# Reshaping an antibody against Psychrobacter enoyl-CoA hydratase

The surface this antibody covers on Psychrobacter enoyl-CoA hydratase is a helix and its neighbouring loops, rich in arginine, with a few acidic and aromatic side chains alongside. The binder is an Fv, made of heavy and light variable domains. All structures and binding effects here come from computer prediction, not from experiments.

Target sequence: MTYLAFYIAKQGKALDRIISMIDRSPYSHCELVIKNLGEQRYDCISSSHRDGGLRRKTIHMEPSHWVLIPVMCDIDYAVRWFNRRQNFKYDYLALIRTVIPGFYNPERRLFCSEACADMLELVDPASYGLRKLYKWALDNPAT

Starting design: VH: QVQLQESGPGLVAPSQSLSITCTVSGFSVSRADVNWVRQPPGKGLEWLGMIYASGSTAYNSALKSRLSISKDNSKSQVFLKMNSLHTDDTARYYCARDTRRGIGYWGQGTTLTVSS VL: DIVLTQSPASLSASVGETVTITCRASGNVYKLLAWYQQKQGKSPQLLVYYATNLIDGVPSRFSGSGSGTQYSLKINSLQPDDFGSYYCQHDQRLPLTFGGGTKLEIK

Backbone model:
Amino acid sequence: MTYLAFYIAKQGKALDRIISMIDRSPYSHCELVIKNLGEQRYDCISSSHRDGGLRRKTIHMEPSHWVLIPVMCDIDYAVRWFNRRQNFKYDYLALIRTVIPGFYNPERRLFCSEACADMLELVDPASYGLRKLYKWALDNPAT
Amino acid sequence: QVQLQESGPGLVAPSQSLSITCTVSGFSVSRADVNWVRQPPGKGLEWLGMIYASGSTAYNSALKSRLSISKDNSKSQVFLKMNSLHTDDTARYYCARDTRRGIGYWGQGTTLTVSS
Amino acid sequence: DIVLTQSPASLSASVGETVTITCRASGNVYKLLAWYQQKQGKSPQLLVYYATNLIDGVPSRFSGSGSGTQYSLKINSLQPDDFGSYYCQHDQRLPLTFGGGTKLEIK
């Protein structure tokens, strides 16, 4: 089972609350979950400010801090997409593009929601902030 | 329908530079990754590098100092440039588009001969 | 870099025979391995992705298998159209690399 996992900004630090305010959603980060490892541990791909950019790692996801929504995902495509981009960096300015269309989009940099949207093969991944991606996940249930 | 077509000089002297143009149709180079691959006569395939939809590039480390890949989204063109040519660079050069499953669309290739 | 070693380098077979081509990787490629067919004078064509999945339109007499560092392409009941060269290619990391190829010729 694959998921989009959203981190609840109120459970985080000041940067999380700033991201939540700019994005106008309760979330500050997202992960594409490609495997459930049990015991609230998940194999995830995303671009993370704390990790300096795009990476794959195991995350322990406390239910009080994360919202997981099942999604349809071609896992093989997502892993191949990641393998080609392993040294891409975090895009601190990406949220501006969700509000001001056409704002500067730096090469080899990705925001978490943009990376997840691209791995899910959504059209115009750069247009996806956390709010838009969350709504898409609710509107496109994995069944 | 997706198509890629390479065009290049055919014959080039050693130490000169190569420029090959890949003209595409049926997809946008702003939304797809494009690879460059070569094949010396009677030999196998060698990946040279790629350009991402975003415009970023990656190169085969063995050739990186001599290669440059770029594109012009408005002209639907991808460019391969290679400096300091050797006779060993004689090969058929392909541009090829990635799909979700692999390198699924290939041009017909253009032959480069490096000879005095 | 991950090196892919194919064997055999060339193979002669008759129509109706079954052949197997192998590809060994110098490191685990986690089934991120593709097979291409190249007929004389033509561009490569993708046949198999993710080690085992056939591209739409590829005859079911082709099958891919393997995991880890060892992979195979099997062609049952060879047809005249199957003769040509075959290449494996991995997508585990950059640079992408191809195997040395296997030339399949009519006996």
């Amino acid at each position: 089972m694959t998921y989009l996992a959203f981190y609840i900004a109120k459970q985080g630090k000041a940067l999380d609350r700033i991201i939540s305010m700019i994005d106008r959603s309760p979330y500050s980060h997202c992960e594409l979950v490609i495997k459930n490892l049990g015991e609230q541990r998940y194999d995830c791909i995303s671009s993370s400010h704390r990790d300096g950019g795009l990476r794959r790692k195991t995350i322990h996801m406390e239910p009080s801090h994360w919202v997981l929504i099942p999604v349809m995902c071609d896992i093989d495509y997502a892993v191949r997409w990641f393998n080609r981009r392993q040294n891409f960096k975090y895009d601190y300015l990406a949220l501006i593009r969700t509000v001001i269309p056409g704002f500067y989009n730096p090469e080899r940099r990705l925001f978490c929601s943009e990376a997840c949207a691209d791995m899910l093969e959504l059209v115009d991944p750069a247009s996806y902030g956390l709010r838009k991606l969350y709504k898409w996940a609710l509107d496109n249930p994995a069944t | 329908q997706v198509q890629l077509q390479e065009s290049g000089p055919g014959l080039v002297a050693p130490s000169q530079s190569l420029s090959i143009t890949c003209t595409v149709s049926g997809f946008s180079v702003s939304r797809a990754d494009v690879n460059w691959v070569r094949q010396p006569p009677g030999k196998g395939l060698e990946w040279l590098g790629m350009i991402y939809a975003s415009g970023s590039t990656a190169y085969n480390s063995a050739l990186k100092s001599r290669l440059s890949i770029s594109k012009d989204n408005s002209k639907s063109q991808v460019f391969l440039k290679m400096n300091s040519l050797h006779t060993d660079d004689t090969a058929r050069y392909y541009c090829a588009r990635d799909t979700r499953r692999g390198i699924g669309y290939w041009g017909q290739g253009t032959t480069l001969t490096v000879s005095s | 870099d991950i090196v892919l070693t194919q064997s055999p380098a060339s193979l002669s077979a008759s129509v109706g025979e079954t052949v197997t081509i192998t590809c060994r990787a110098s490191g685990n490629v986690y089934k991120l391995l593709a097979w291409y067919q190249q007929k004389q004078g033509k561009s490569p064509q993708l046949l198999v992705y993710y080690a085992t999945n056939l591209i739409d339109g590829v005859p079911s007499r082709f099958s891919g298998s393997g995991s880890g560092t060892q992979y195979s392409l099997k062609i049952n009941s060879l047809q005249p159209d199957d003769f040509g060269s075959y290449y494996c290619q991995h997508d585990q990391r950059l640079p992408l690399t191809f195997g040395g190829g296997t030339k399949l010729e009519i006996k």

Numbering runs sequentially along each chain. Binder residues are marked heavy or light, and all others belong to the target. Each round modifies the current lead, initially the starting design, and is compared with it.

## Round 1: heavy D33A

Q: Is the heavy D33A variant predicted to bind more strongly or more weakly than the current lead?

A: Far more weakly. Heavy D33, in CDR-H1, forms a salt bridge with R85. Alanine has neither the charge nor the reach to replace it, and the variant cannot be placed on the target with confidence. This suggests the pair is an anchor.

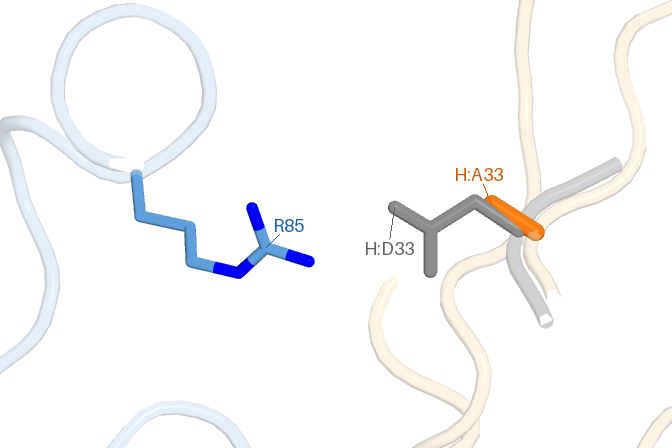
Heavy D33A overlaid on the earlier pose near R85, with the old side chain gray, the new one orange and target residues blue. In every panel, a dashed line is a polar contact in that particular model; some don't hold up in repeat predictions, and the text doesn't count them.

## Round 2: heavy R100Y

Q: Is heavy R100Y a predicted upgrade?

A: No, a downgrade. In CDR-H3, heavy R100 pairs with D74 and E121 and rests against Y77. Tyrosine lies against D74 and Y77 but makes neither salt bridge. The pose shifts, and light Q92 loses its backbone hydrogen bond to N83. This acidic corner seems to need a positive charge.

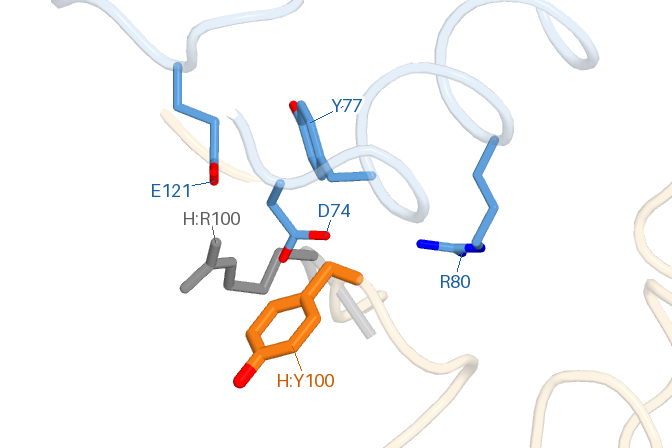
Heavy R100Y with D74, Y77, R80 and E121.

## Round 3: light D91E

Q: Where does light D91E land relative to the current lead in predicted binding?

A: On par, so it is not kept. Light D91, in CDR-L3, packs against R80, forms salt bridges with R80 and R84, and makes a backbone hydrogen bond to N83. Glutamate carries the same charge on a longer arm and reproduces all of this.

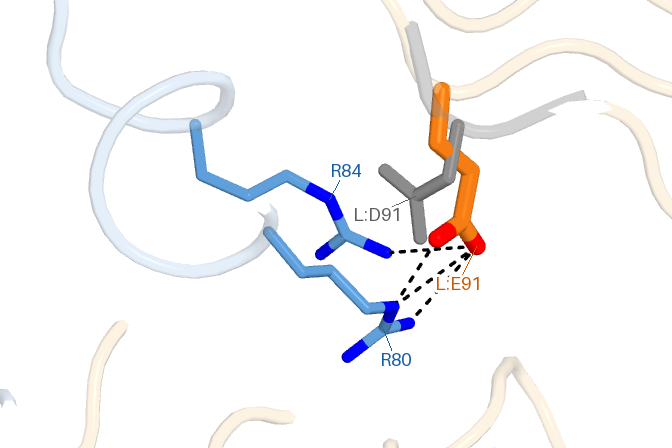
Light D91E with R80 and R84.

## Round 4: heavy Y52N

Q: Does the model make this a worse binder after heavy Y52N?

A: Yes, much worse. Heavy Y52, in CDR-H2, hydrogen-bonds to the backbone of R84 and nestles against R84, R85 and F88. With asparagine, no reliable binding arrangement emerges. Its short amide probably cannot replace the ring's broad surface or reach as far as the hydroxyl.

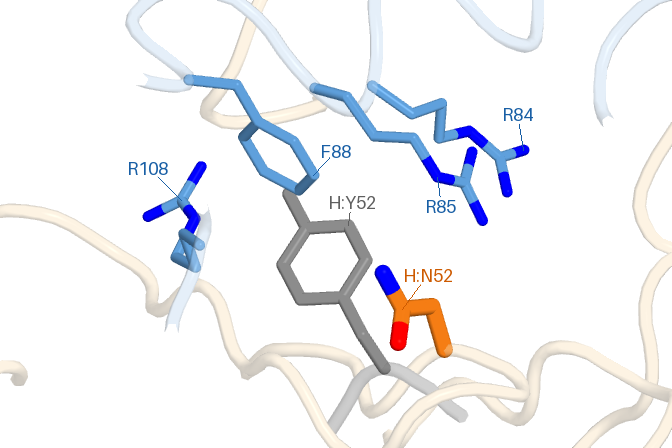
Heavy Y52N with R84, R85, F88 and R108.

## Round 5: heavy R101I

Q: How does predicted affinity change with heavy R101I?

A: It holds steady, and arginine stays. Both side chains only graze R80 from CDR-H3, while light Q92 gains a hydrogen bond to N83. In this design, the charge of heavy R101 appears to contribute little.

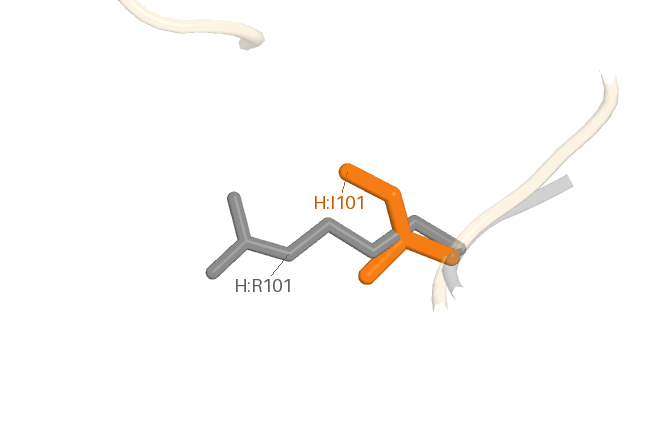
Heavy R101I, with no target residue near enough to draw.

## Round 6: heavy G102N and light L32W

Q: If only predicted gains earn a place, does heavy G102N with light L32W qualify?

A: It qualifies; predicted binding goes up, and this becomes the current lead. In CDR-L1, light L32 just brushes V79 and N83, whereas the larger tryptophan spreads across D76, V79 and R80. Heavy position 102, in CDR-H3, skims R80 before and after. Heavy R101 gains a salt bridge with D76, and light Y50 loses contact with that residue. The ring's wider coverage is a plausible cause, but neither substitution is tested alone.

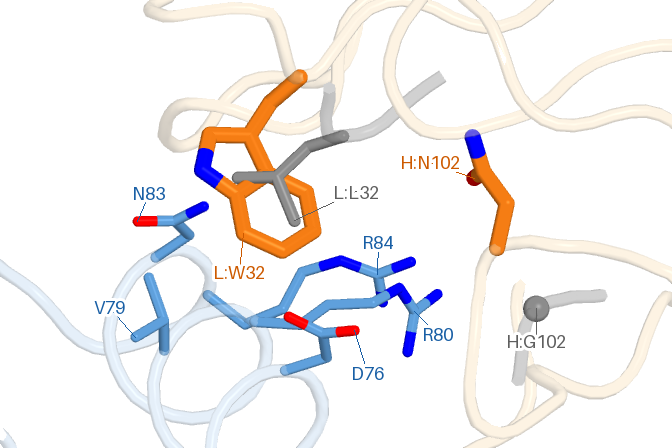
Light L32W and heavy G102N with D76, V79, R80, N83 and R84.

## Round 7: light L94I

Q: Is the light L94I variant expected to be a stronger or weaker binder than the current lead?

A: Neither, so leucine remains. Both isomers sit against R84 from CDR-L3, and heavy Y52 picks up contact with R84 in the variant. Either nonpolar shape seems adequate for flanking this arginine.

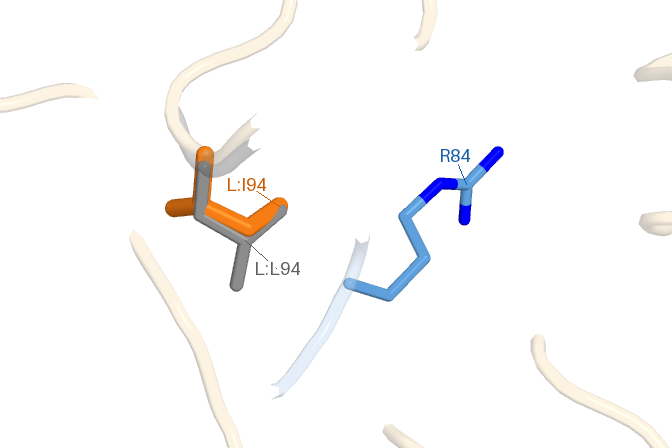
Light L94I with R84.

## Round 8: light D91E

Q: With heavy N102 and light W32 present, is light D91E a predicted upgrade?

A: Yes, an upgrade, and it is carried forward. Glutamate keeps the packing against R80 and the salt bridges with R80 and R84. The backbone hydrogen bond to N83 disappears, as does the bridge from heavy R101 to D76, so the contacts do not explain the gain. The same substitution is neutral in round 3, which suggests its value depends on its surroundings.

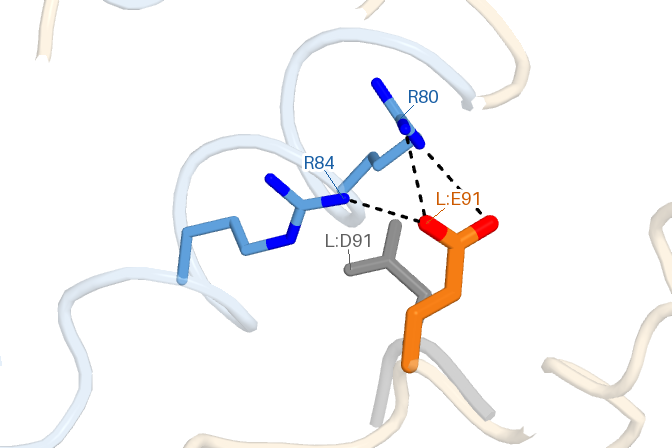
Light D91E with R80 and R84.

## Round 9: heavy D98T

Q: Where does the model place heavy D98T relative to the current lead?

A: Below it. From CDR-H3, heavy D98 forms salt bridges with both R80 and R84. Threonine only touches and hydrogen-bonds to R84. Heavy T99 and N102 lose backbone hydrogen bonds to R80, though heavy R100 gains one, and heavy R101 loses a salt bridge with D74. A neutral hydroxyl appears a poor replacement for an acid here.

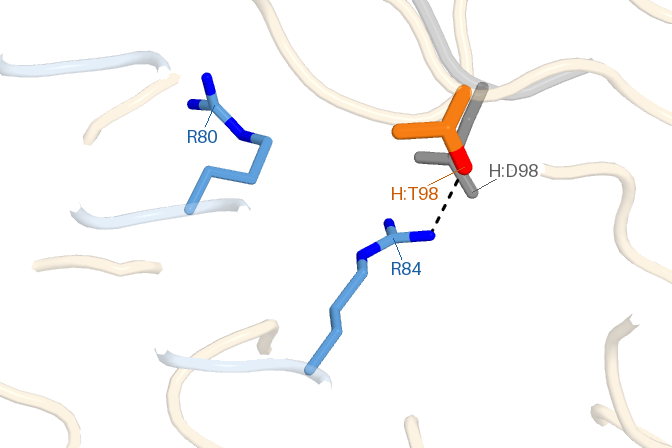
Heavy D98T with R80 and R84.

## Round 10: heavy D98F

Q: Is the antibody predicted to bind worse after heavy D98F?

A: Yes, worse. Phenylalanine leans on R84 but gives up both salt bridges. Heavy D33 now pairs with R84 and heavy M50 touches it, while the backbone hydrogen bond to R80 passes from heavy T99 to heavy R100. Heavy R100 also leaves Y77, and heavy R101 loses its bridge to D74. With two very different neutral residues falling short, the missing charge is the likely cause.

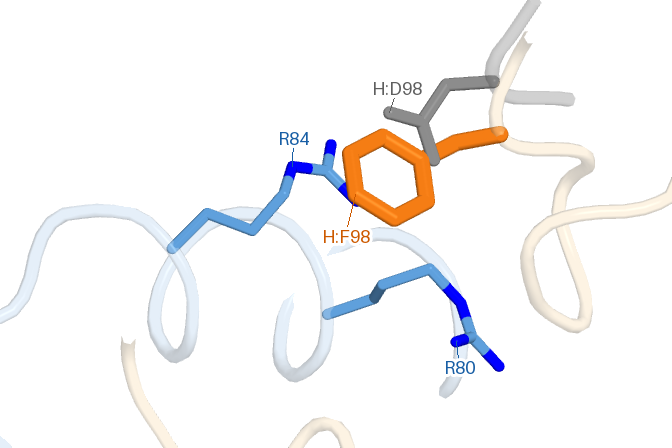
Heavy D98F with R80 and R84.

## Round 11: heavy I103D

Q: What happens to predicted affinity with heavy I103D?

A: It falls. Heavy I103, in CDR-H3, lies at the fringe of R80 and R84, and aspartate finds no lasting partner on the target. Heavy R100 loses its bridge to D74, and heavy N102 its backbone hydrogen bond to R80. New contacts from heavy M50 and light E91 to R84, and from heavy R101 to D74, do not compensate. Isoleucine may support the loop's shape.

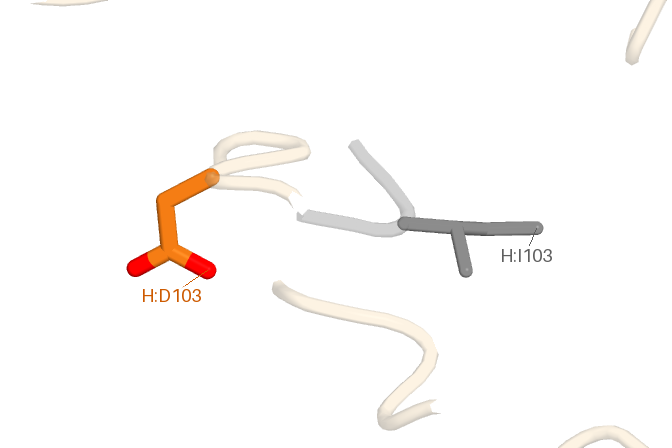
Heavy I103D, with the earlier binder overlaid on the new pose and no target residue in drawing range.

## Round 12: heavy A58D

Q: On a budget limited to predicted improvements, does heavy A58D qualify?

A: It does; predicted binding rises, and the variant becomes the current lead. In CDR-H2, heavy A58 hardly meets R108, while aspartate forms a salt bridge with it. Light R93 gains a hydrogen bond to Q86, and light L96 loses contact with R84. The benefit probably comes from placing an acid within reach of another arginine.

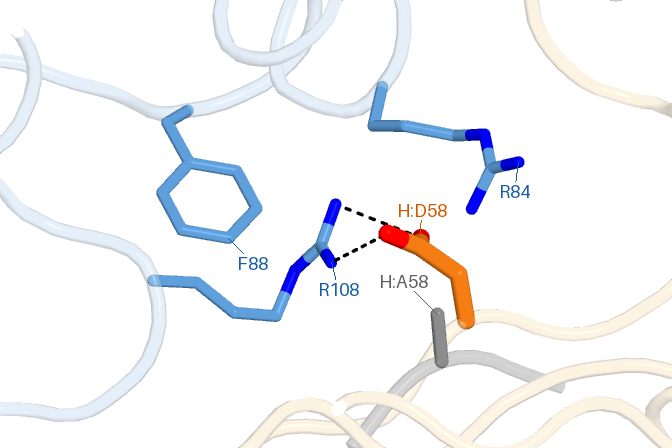
Heavy A58D with R84, F88 and R108.

## Round 13: heavy A53S and light Q92L

Q: Do heavy A53S and light Q92L together strengthen or weaken predicted binding?

A: Neither, and the pair is dropped. Heavy position 53, in CDR-H2, has no consistent target contact either way. Light position 92, in CDR-L3, keeps its hydrogen bond to Q86, which uses backbone and so can survive a side-chain swap. Light E91 trades packing against R80 for a backbone hydrogen bond to N83, and light R93 loses its bond to Q86.

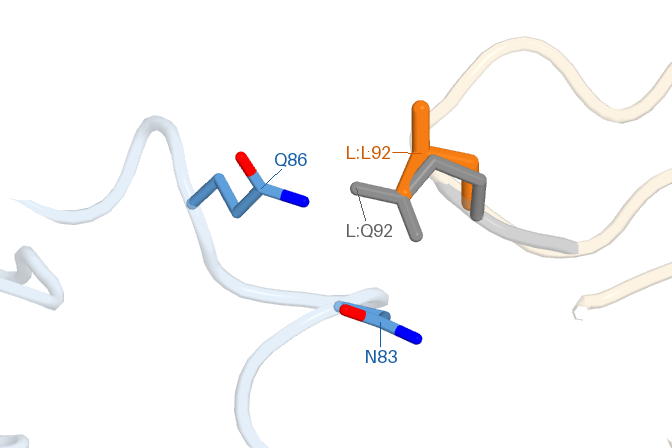
Light Q92L with N83 and Q86.

## Round 14: heavy T99E

Q: Does the model rate heavy T99E an upgrade?

A: No, a downgrade. Like threonine, glutamate makes a backbone hydrogen bond from CDR-H3 to R80, but its charge finds no partner on the target. Heavy R101 gains packing and a salt bridge with D76, while light E91 stops packing against R80 and light R93 loses its bond to Q86. The unpaired charge may be the cost, though the contacts leave this uncertain.

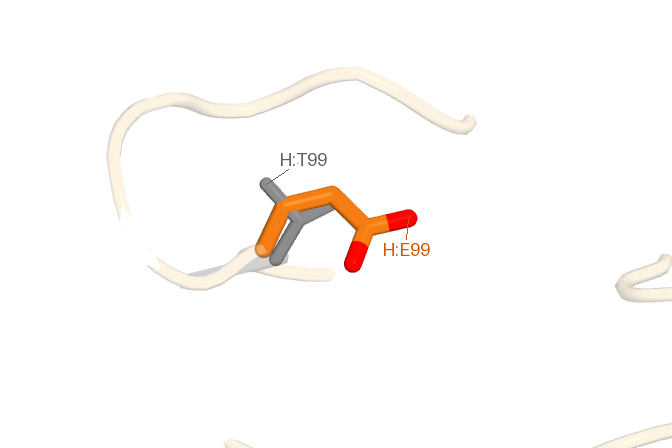
Heavy T99E, with no target residue close enough to show.

## The resulting design

The best design comes from round 12 and carries heavy A58D and G102N with light L32W and D91E. It is predicted to bind far better than the start, with a confidently modelled interface.

Final design: VH: QVQLQESGPGLVAPSQSLSITCTVSGFSVSRADVNWVRQPPGKGLEWLGMIYASGSTDYNSALKSRLSISKDNSKSQVFLKMNSLHTDDTARYYCARDTRRNIGYWGQGTTLTVSS VL: DIVLTQSPASLSASVGETVTITCRASGNVYKWLAWYQQKQGKSPQLLVYYATNLIDGVPSRFSGSGSGTQYSLKINSLQPDDFGSYYCQHEQRLPLTFGGGTKLEIK

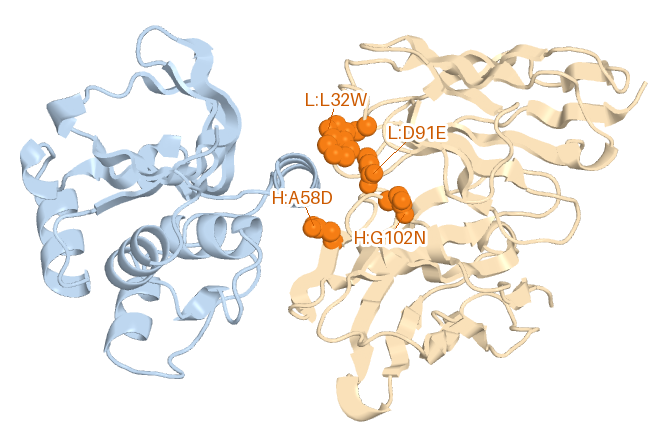
The final complex, target pale blue and binder pale orange, with side chains that differ from the start as orange spheres.

## What this target wants

The predictions favor acids placed directly against the target's arginines: heavy D33 at R85, heavy D58 at R108, and heavy D98 and light E91 at R80 and R84. The acidic D74 and E121 call for the opposite charge, supplied by heavy R100.

They also favor the aromatic heavy Y52 against R85 and F88. Light W32 over V79 and R80 looks useful, though it shares credit with heavy N102. Leucine or isoleucine suits light position 94.

The models argue against neutralizing heavy D33, D98 or R100, shrinking heavy Y52, or adding acids at heavy positions 99 and 103. Even on this arginine-rich surface, a negative charge seems to help only where it reaches a partner.